Q: The target is a putative quinol monooxygenase from Pseudomonas: MNSTHLTVIRAQSDCAERLGVRLHDLLAPARAQAGCLGFEIRQAADDPMAWWLSGTWGSPGAMQQYFAAPWLQRVLDQALAEGLIGSLACPEQAA

The starting design is a 77-residue minibinder: SFEEAKARLIAEAREEQERQMNEAVEEVRRFLREEGYSEEEVEEVAEALKATYYFLFSVNIKRRIYELEAEFEAAEQ

Predicted structure:
């Protein structure tokens, strides 16, 4: 059963570009992880401060492993330490 | 004090996280059972959903702690 997620991360003031650079560190490890069917990072067209992270996984277990991955936490911990994140939301729809 | 405020923030966030997560997970379990999924499939999806909530709340708690720390540092100047 394929599992899909969307995470919206908004940058702090004047941090959209830097946040994007940090978030793009996720592409290679996410796409290389077992069960990844697709992983994209997009800057919102109508809100340049907002970054959309979307992933599609071959199973709920693969998606679970992604969200628990230490490398994911490390990238976000770095972005937090640099003060780049203004908000992070789980959209009402995860499918 | 900062340490007291941090401890309170963490405790309140954990309580809110558990409530929100449990409500969402139970709703998904009910939906999947009504759709005819096996208990094994239901629990697999439920665990993946929990991982999503743990991730989101971990990041948001850390962000709020950084904000709190900055507030206390500003007040000490």
């Amino acid at each position: 059963m394929n599992s899909t997620h969307l995470t919206v991360i908004r940058a702090q003031s004047d941090c959209a570009e830097r946040l994007g650079v940090r978030l793009h560190d996720l592409l290679a490890p996410a796409r290389a992880q077992a069960g990844c069917l697709g992983f994209e990072i997009r800057q919102a067209a109508d809100d340049p401060m907002a970054w959309w992270l979307s992933g599609t996984w071959g199973s709920p277990g693969a998606m679970q492993q992604y969200f628990a991955a230490p490398w994911l936490q490390r990238v976000l911990d770095q972005a937090l330490a640099e003060g780049l994140i203004g908000s992070l939301a789980c959209p009402e729809q995860a499918a | 004090s900062f340490e007291e405020a941090k401890a309170r923030l963490i405790a309140e966030a954990r309580e809110e996280q558990e409530r929100q997560m449990n409500e969402a997970v139970e709703e998904v379990r009910r939906f999947l059972r009504e759709e005819g999924y096996s208990e094994e499939e239901v629990e697999e999806v439920a665990e993946a959903l929990k991982a999503t909530y743990y991730f989101l709340f971990s990041v948001n708690i850390k962000r709020r702690i950084y904000e709190l720390e900055a507030e206390f540092e500003a007040a000490e100047q």

Where do they meet?

A: The complexes are computer models, and every binding outcome is a prediction drawn from them, not a measurement. The binder's second helix lies across a largely hydrophobic patch, formed by the target's helical Phe67, Leu72, Leu76 and Leu80 and its strand residues Leu88 to Cys90.

Q: The binder's Phe55 rests against target Phe67, Leu72 and Leu76. Tell me if p.Phe55His compromises binding.

A: Yes, predicted binding is badly compromised. Histidine keeps the same neighbours, but its smaller, polar ring probably suits these greasy side chains poorly. The starting design stays.

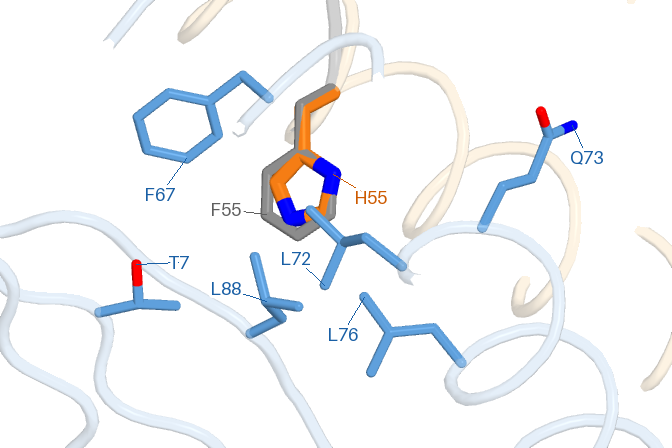
p.Phe55His near target Phe67, Leu72 and Leu76, with the old side chain gray, the new one orange and target residues blue. These views use one predicted model apiece and draw its polar contacts as dashes; the text follows the consensus of the predictions, so the two can differ.

Q: Binder Glu44 touches target Pro60, and binder Tyr66 lies on target Leu80 and Ala81. With p.Glu44Phe and p.Tyr66Phe, is binding tightened or loosened?

A: Loosened, by the look of the model. Phe66 keeps the tyrosine's partners, and Phe44 adds target Met1 and Asn2. Other contacts form too, but binder Tyr37, Ala48 and Ala51 lose theirs. The bulk at 44 may shift the binder, though neither mutation is tested alone.

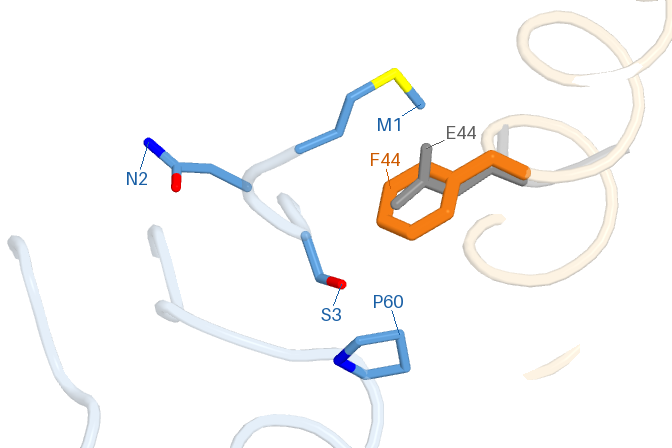
p.Glu44Phe near target Met1, Asn2 and Pro60, with the old binder laid onto the new pose.

Q: Binder Val45 contacts target Met1. Is a mutant combining p.Val45Ala with p.Tyr66Arg a weaker or stronger partner?

A: Weaker, the prediction suggests. Arg66 still meets target Leu80 and Ala81, but Ala45 only grazes target Met1 and Pro60. Lost hydrophobic packing at 45 is a plausible cause.

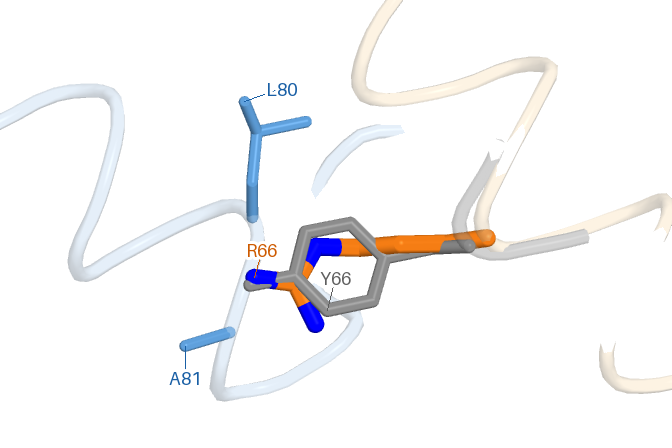
p.Tyr66Arg beside target Leu80 and Ala81.

Q: Binder Lys62 has a salt bridge to the target's Asp77, a hydrogen bond to its Gln73 and contact with its Leu80, while binder Glu67 has no steady partner. Do p.Lys62Pro and p.Glu67Asp improve complementarity?

A: No, predicted binding is about unchanged, so neither is kept. Pro62 loses the polar links and Asp67 stays free. Proline usually strains a helix, but a new hydrogen bond from binder Ser58 to target Gln73 may offset some of the cost.

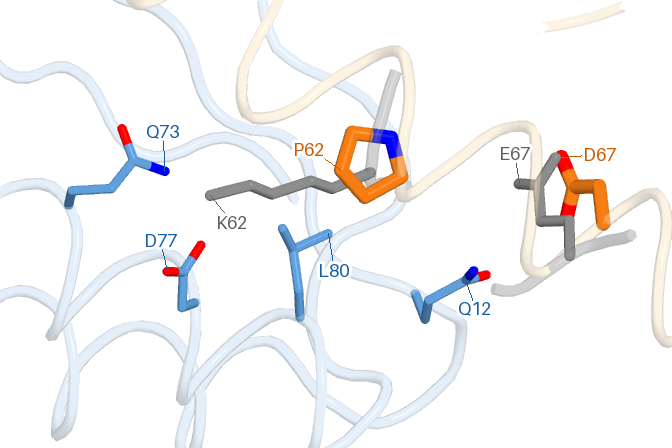
p.Lys62Pro and p.Glu67Asp with target Gln12, Gln73, Asp77 and Leu80.

Q: Binder Glu47 only brushes target Gln64. Is p.Glu47Tyr bad news for binding?

A: Yes, computed binding suffers greatly. The tyrosine settles against Gln64, while binder Val59 loses contact with target Leu76. The ring might disturb how the helix sits, but the contacts don't explain so large a drop.

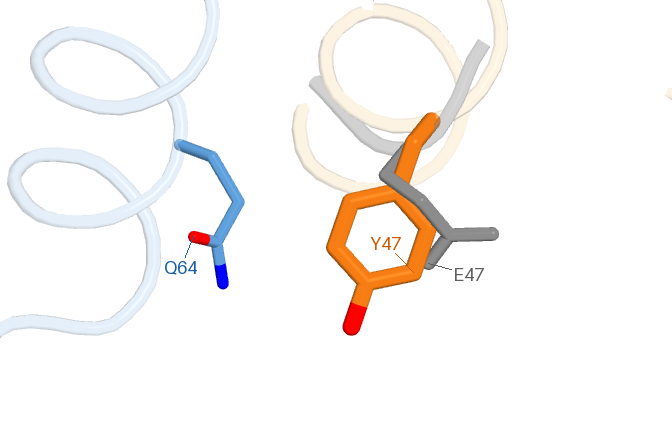
p.Glu47Tyr beside target Gln64.

Q: Binder Val59, a turn along from Phe55, nestles among target Leu76, Leu80 and Leu88. Tell me if p.Phe55Leu with p.Val59Ile compromises binding.

A: No, modelled binding is intact, though no better. Both new side chains keep their predecessors' partners. Set beside the histidine result, this suggests that position 55 needs hydrophobicity more than a ring.

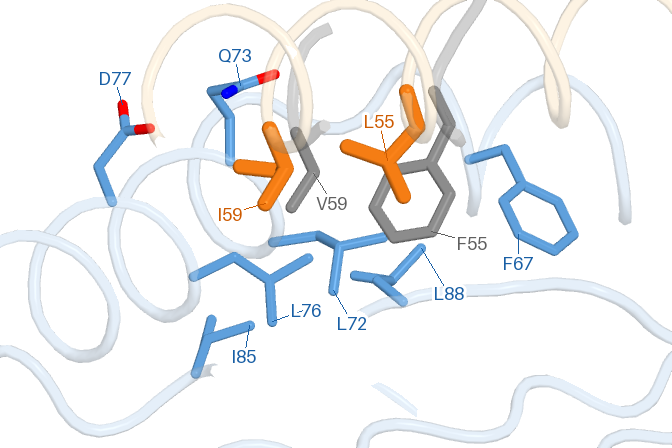
p.Phe55Leu and p.Val59Ile among target Phe67, Leu72, Leu76 and Leu88.

Q: Binder Ala51 touches target Gln64, and binder Glu44 sits on target Pro60. Do p.Glu44Asp and p.Ala51Gly tighten or loosen binding?

A: They are predicted to loosen it. Asp44 still reaches Pro60, but Gly51 loses Gln64 and only skims target Phe67. Glycine removes a methyl group and makes helices more flexible, and either effect could contribute.

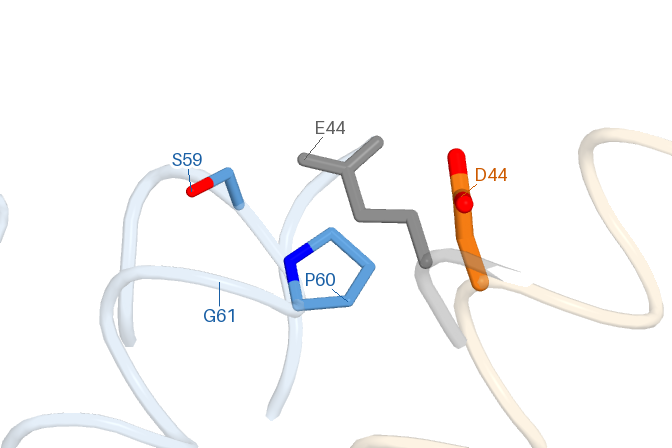
p.Glu44Asp near target Ser59, Pro60 and Gly61.

Q: Binder Ala48 lies against target Pro60, and binder Val59 in that leucine cluster. Is the mutant with p.Ala48Glu and p.Val59Met a weaker or stronger partner?

A: Far weaker, it appears from the model. Glu48 meets target Ser3 and Met63 instead of Pro60, Met59 loses target Leu80, and other contacts rearrange. Longer side chains may fit poorly at one or both positions.

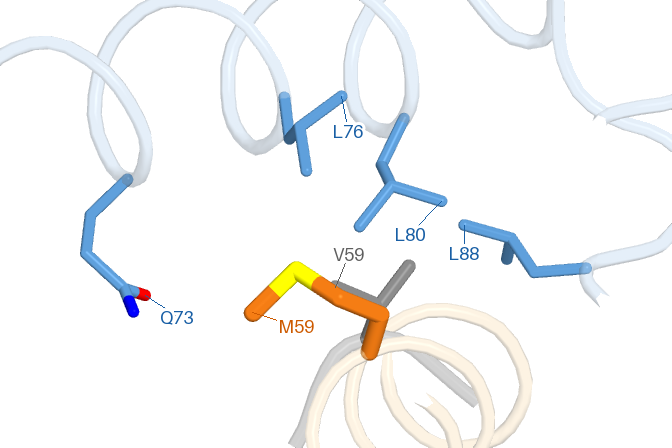
p.Val59Met with target Gln73, Leu76, Leu80 and Leu88.

Q: Binder Thr52 contacts target Phe67 and Cys90. Does p.Thr52Met improve complementarity?

A: Yes, predicted binding improves, and this becomes the best design so far. Methionine keeps both partners and extends to target Gln93. Its flexible, nonpolar chain probably fills this hydrophobic spot better than short, polar threonine, and it also favors a helix more.

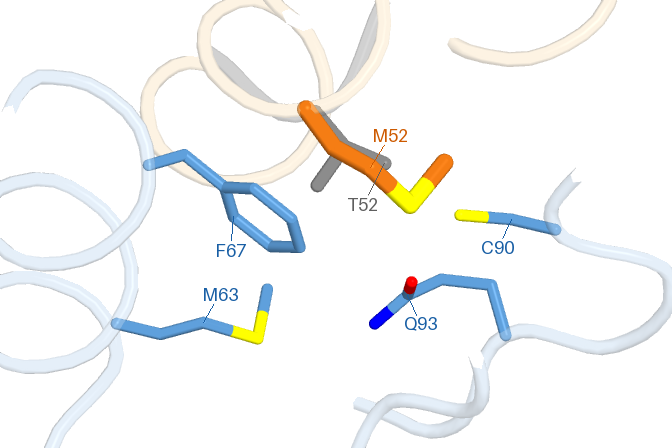
p.Thr52Met among target Met63, Phe67, Cys90 and Gln93.

Q: With Met52 carried forward, binder Tyr66 still lies on target Leu80 and Ala81. Is p.Tyr66Arg alone bad news?

A: No, the prediction is neutral, and tyrosine stays. Arginine hardly reaches either residue, so that packing seems dispensable. This points toward p.Val45Ala as the earlier problem, although the background now differs.

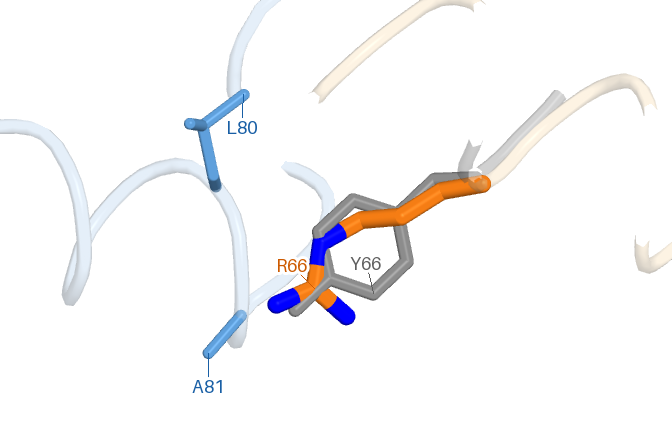
p.Tyr66Arg next to target Leu80 and Ala81.

Q: Binder Glu47 and Leu49 just graze target Gln64 and Gln93, respectively. Tell me if p.Glu47Asp with p.Leu49Asn compromises binding.

A: No, it is expected to match the best design so far, which stands. Asp47 remains at the fringe of Gln64, and Asn49 only brushes target Met63, so there is probably little contact to lose.

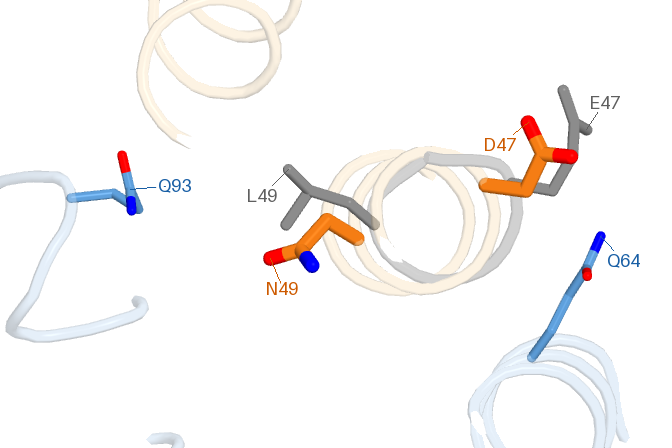
p.Leu49Asn and p.Glu47Asp with target Gln64 and Gln93.

Q: Binder Arg63 lies along target Leu80, Ile85, Gly86 and Ser87, hydrogen bonding to the Gly86 backbone. With p.Arg63Gln, plus p.Glu47Arg at the fringe, is binding tightened or loosened?

A: Seemingly neither in the model, so neither is adopted. Arg47 scarcely meets target Gln64. Gln63 gives up the hydrogen bond and most of the packing, and the contacts don't show why that costs so little.

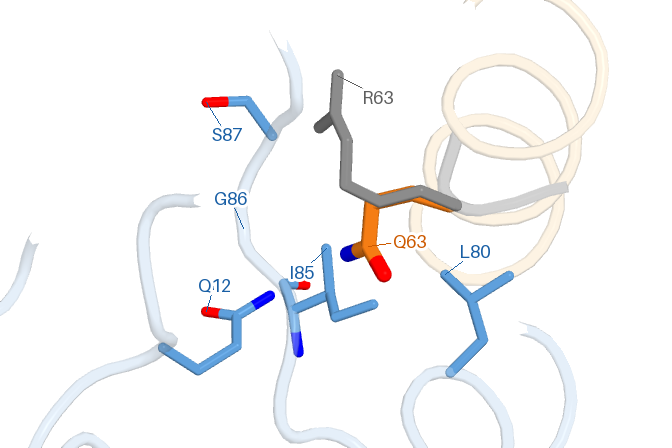
p.Arg63Gln near target Leu80, Ile85, Gly86 and Ser87.

Q: Binder Ile65 has no lasting contact with the target. Is the p.Ile65Val mutant a weaker or stronger partner?

A: Apparently neither, as computed. Valine makes no steady contact either, which likely explains why trimming one carbon matters so little. Isoleucine remains.

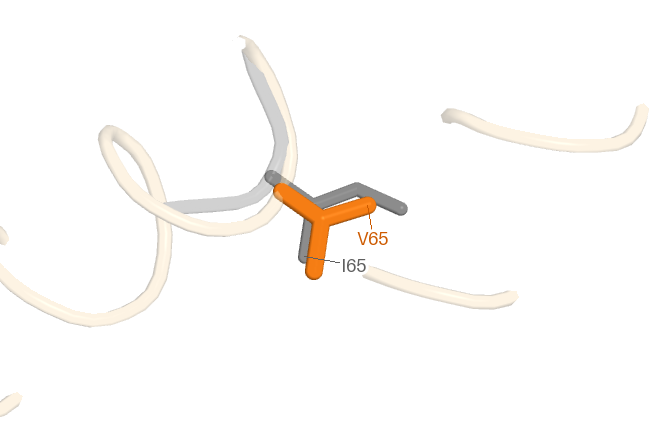
p.Ile65Val, with no target residue close enough to draw.

Q: Binder Glu44 still touches target Pro60, and binder Glu67 now skims target Gln12. Do p.Glu44Lys and p.Glu67Pro improve the fit?

A: No, predicted binding worsens. Lys44 keeps its contact, Pro67 has no steady partner, and binder Leu56 loses target Ala89. Either the charge reversal or proline's strain on the helix could be responsible.

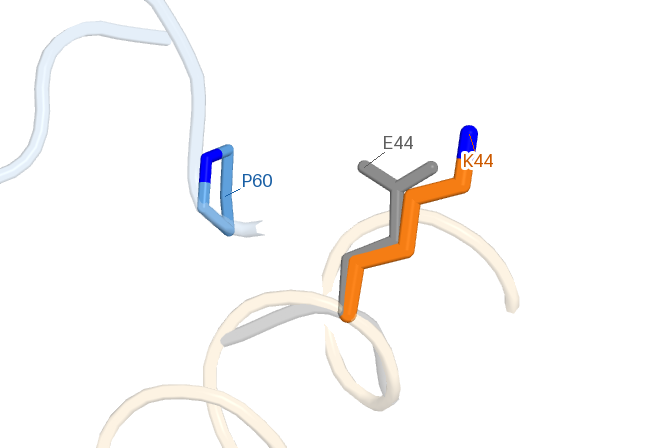
p.Glu44Lys beside target Pro60.

Q: At that same contact with target Pro60, is p.Glu44Asp alone bad news?

A: No, it's neutral news in the model, and glutamate stays. The shorter acid still reaches Pro60. That makes p.Ala51Gly the likelier cause of the earlier loss, allowing for the changed background.

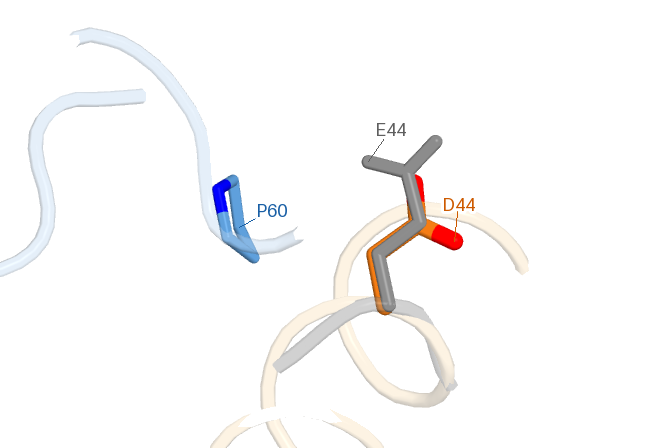
p.Glu44Asp beside target Pro60.

Q: Binder Leu56 rests on target Leu88, Ala89 and Cys90, while binder Glu47 grazes target Gln64. Tell me if p.Glu47Asn with p.Leu56Glu compromises binding.

A: It doesn't; the pair strengthens predicted binding, and both join the best design so far. Glu56 keeps leucine's partners and adds a hydrogen bond to the Cys90 backbone, while Asn47 still hardly meets Gln64. Satisfying a backbone group on the target's strand is the likelier explanation, but neither mutation is isolated.

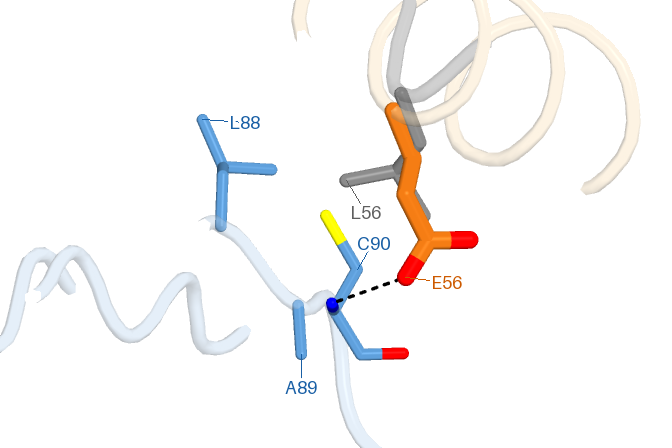
p.Leu56Glu against target Leu88, Ala89 and Cys90.

Q: Given that packing and hydrogen bond at binder Glu56, does p.Glu56Gln tighten or loosen binding?

A: Neither, by the look of the prediction, so glutamate is retained. Glutamine keeps the same neighbours and also bonds to the backbone of target Cys90. The negative charge therefore seems unnecessary.

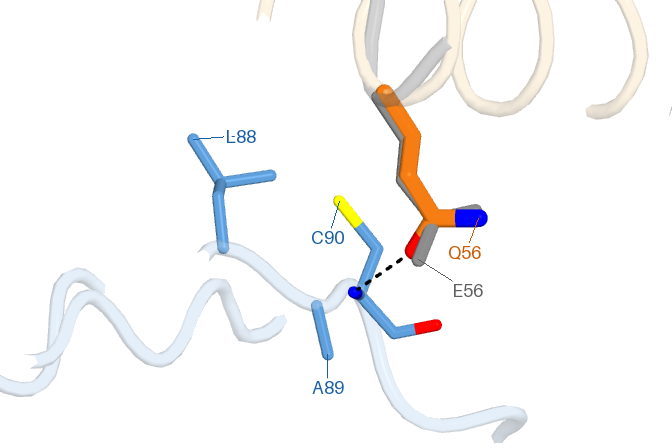
p.Glu56Gln against target Leu88, Ala89 and Cys90.

Q: Which design is best overall?

A: The one carrying p.Glu47Asn, p.Thr52Met and p.Leu56Glu. Its interface is modelled with confidence, and it is predicted to bind far better than the start: SFEEAKARLIAEAREEQERQMNEAVEEVRRFLREEGYSEEEVEEVANALKAMYYFEFSVNIKRRIYELEAEFEAAEQ

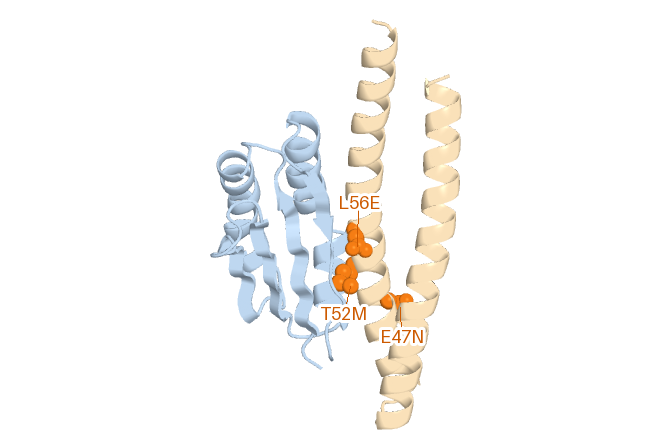
The final complex, with the target pale blue, the binder pale orange and side chains that differ from the start as orange spheres.

Q: What does this target want from a binder?

A: The predictions favor a helix with a hydrophobic face at positions 52, 55 and 59, covering the target's Phe67, Cys90 and leucine cluster. Methionine suits 52, and either phenylalanine with valine or leucine with isoleucine serves at 55 and 59. Alongside that face, they favor polar side chains that reach the target's strand backbone: glutamate or glutamine at 56 for Cys90, with binder Asn60, never varied, bonding to Leu88. Ala48, Ala51 and Val45 on the binder look worth keeping, though that evidence comes from paired mutations. Positions 62, 63 and 66 are more forgiving than their contacts suggest.

The predictions most strongly disfavor histidine at 55, tyrosine at 47, and glutamate at 48 combined with methionine at 59. Glycine at 51 and alanine at 45 are also suspect, as are the pairings of binder Phe44 with Phe66 and Lys44 with Pro67.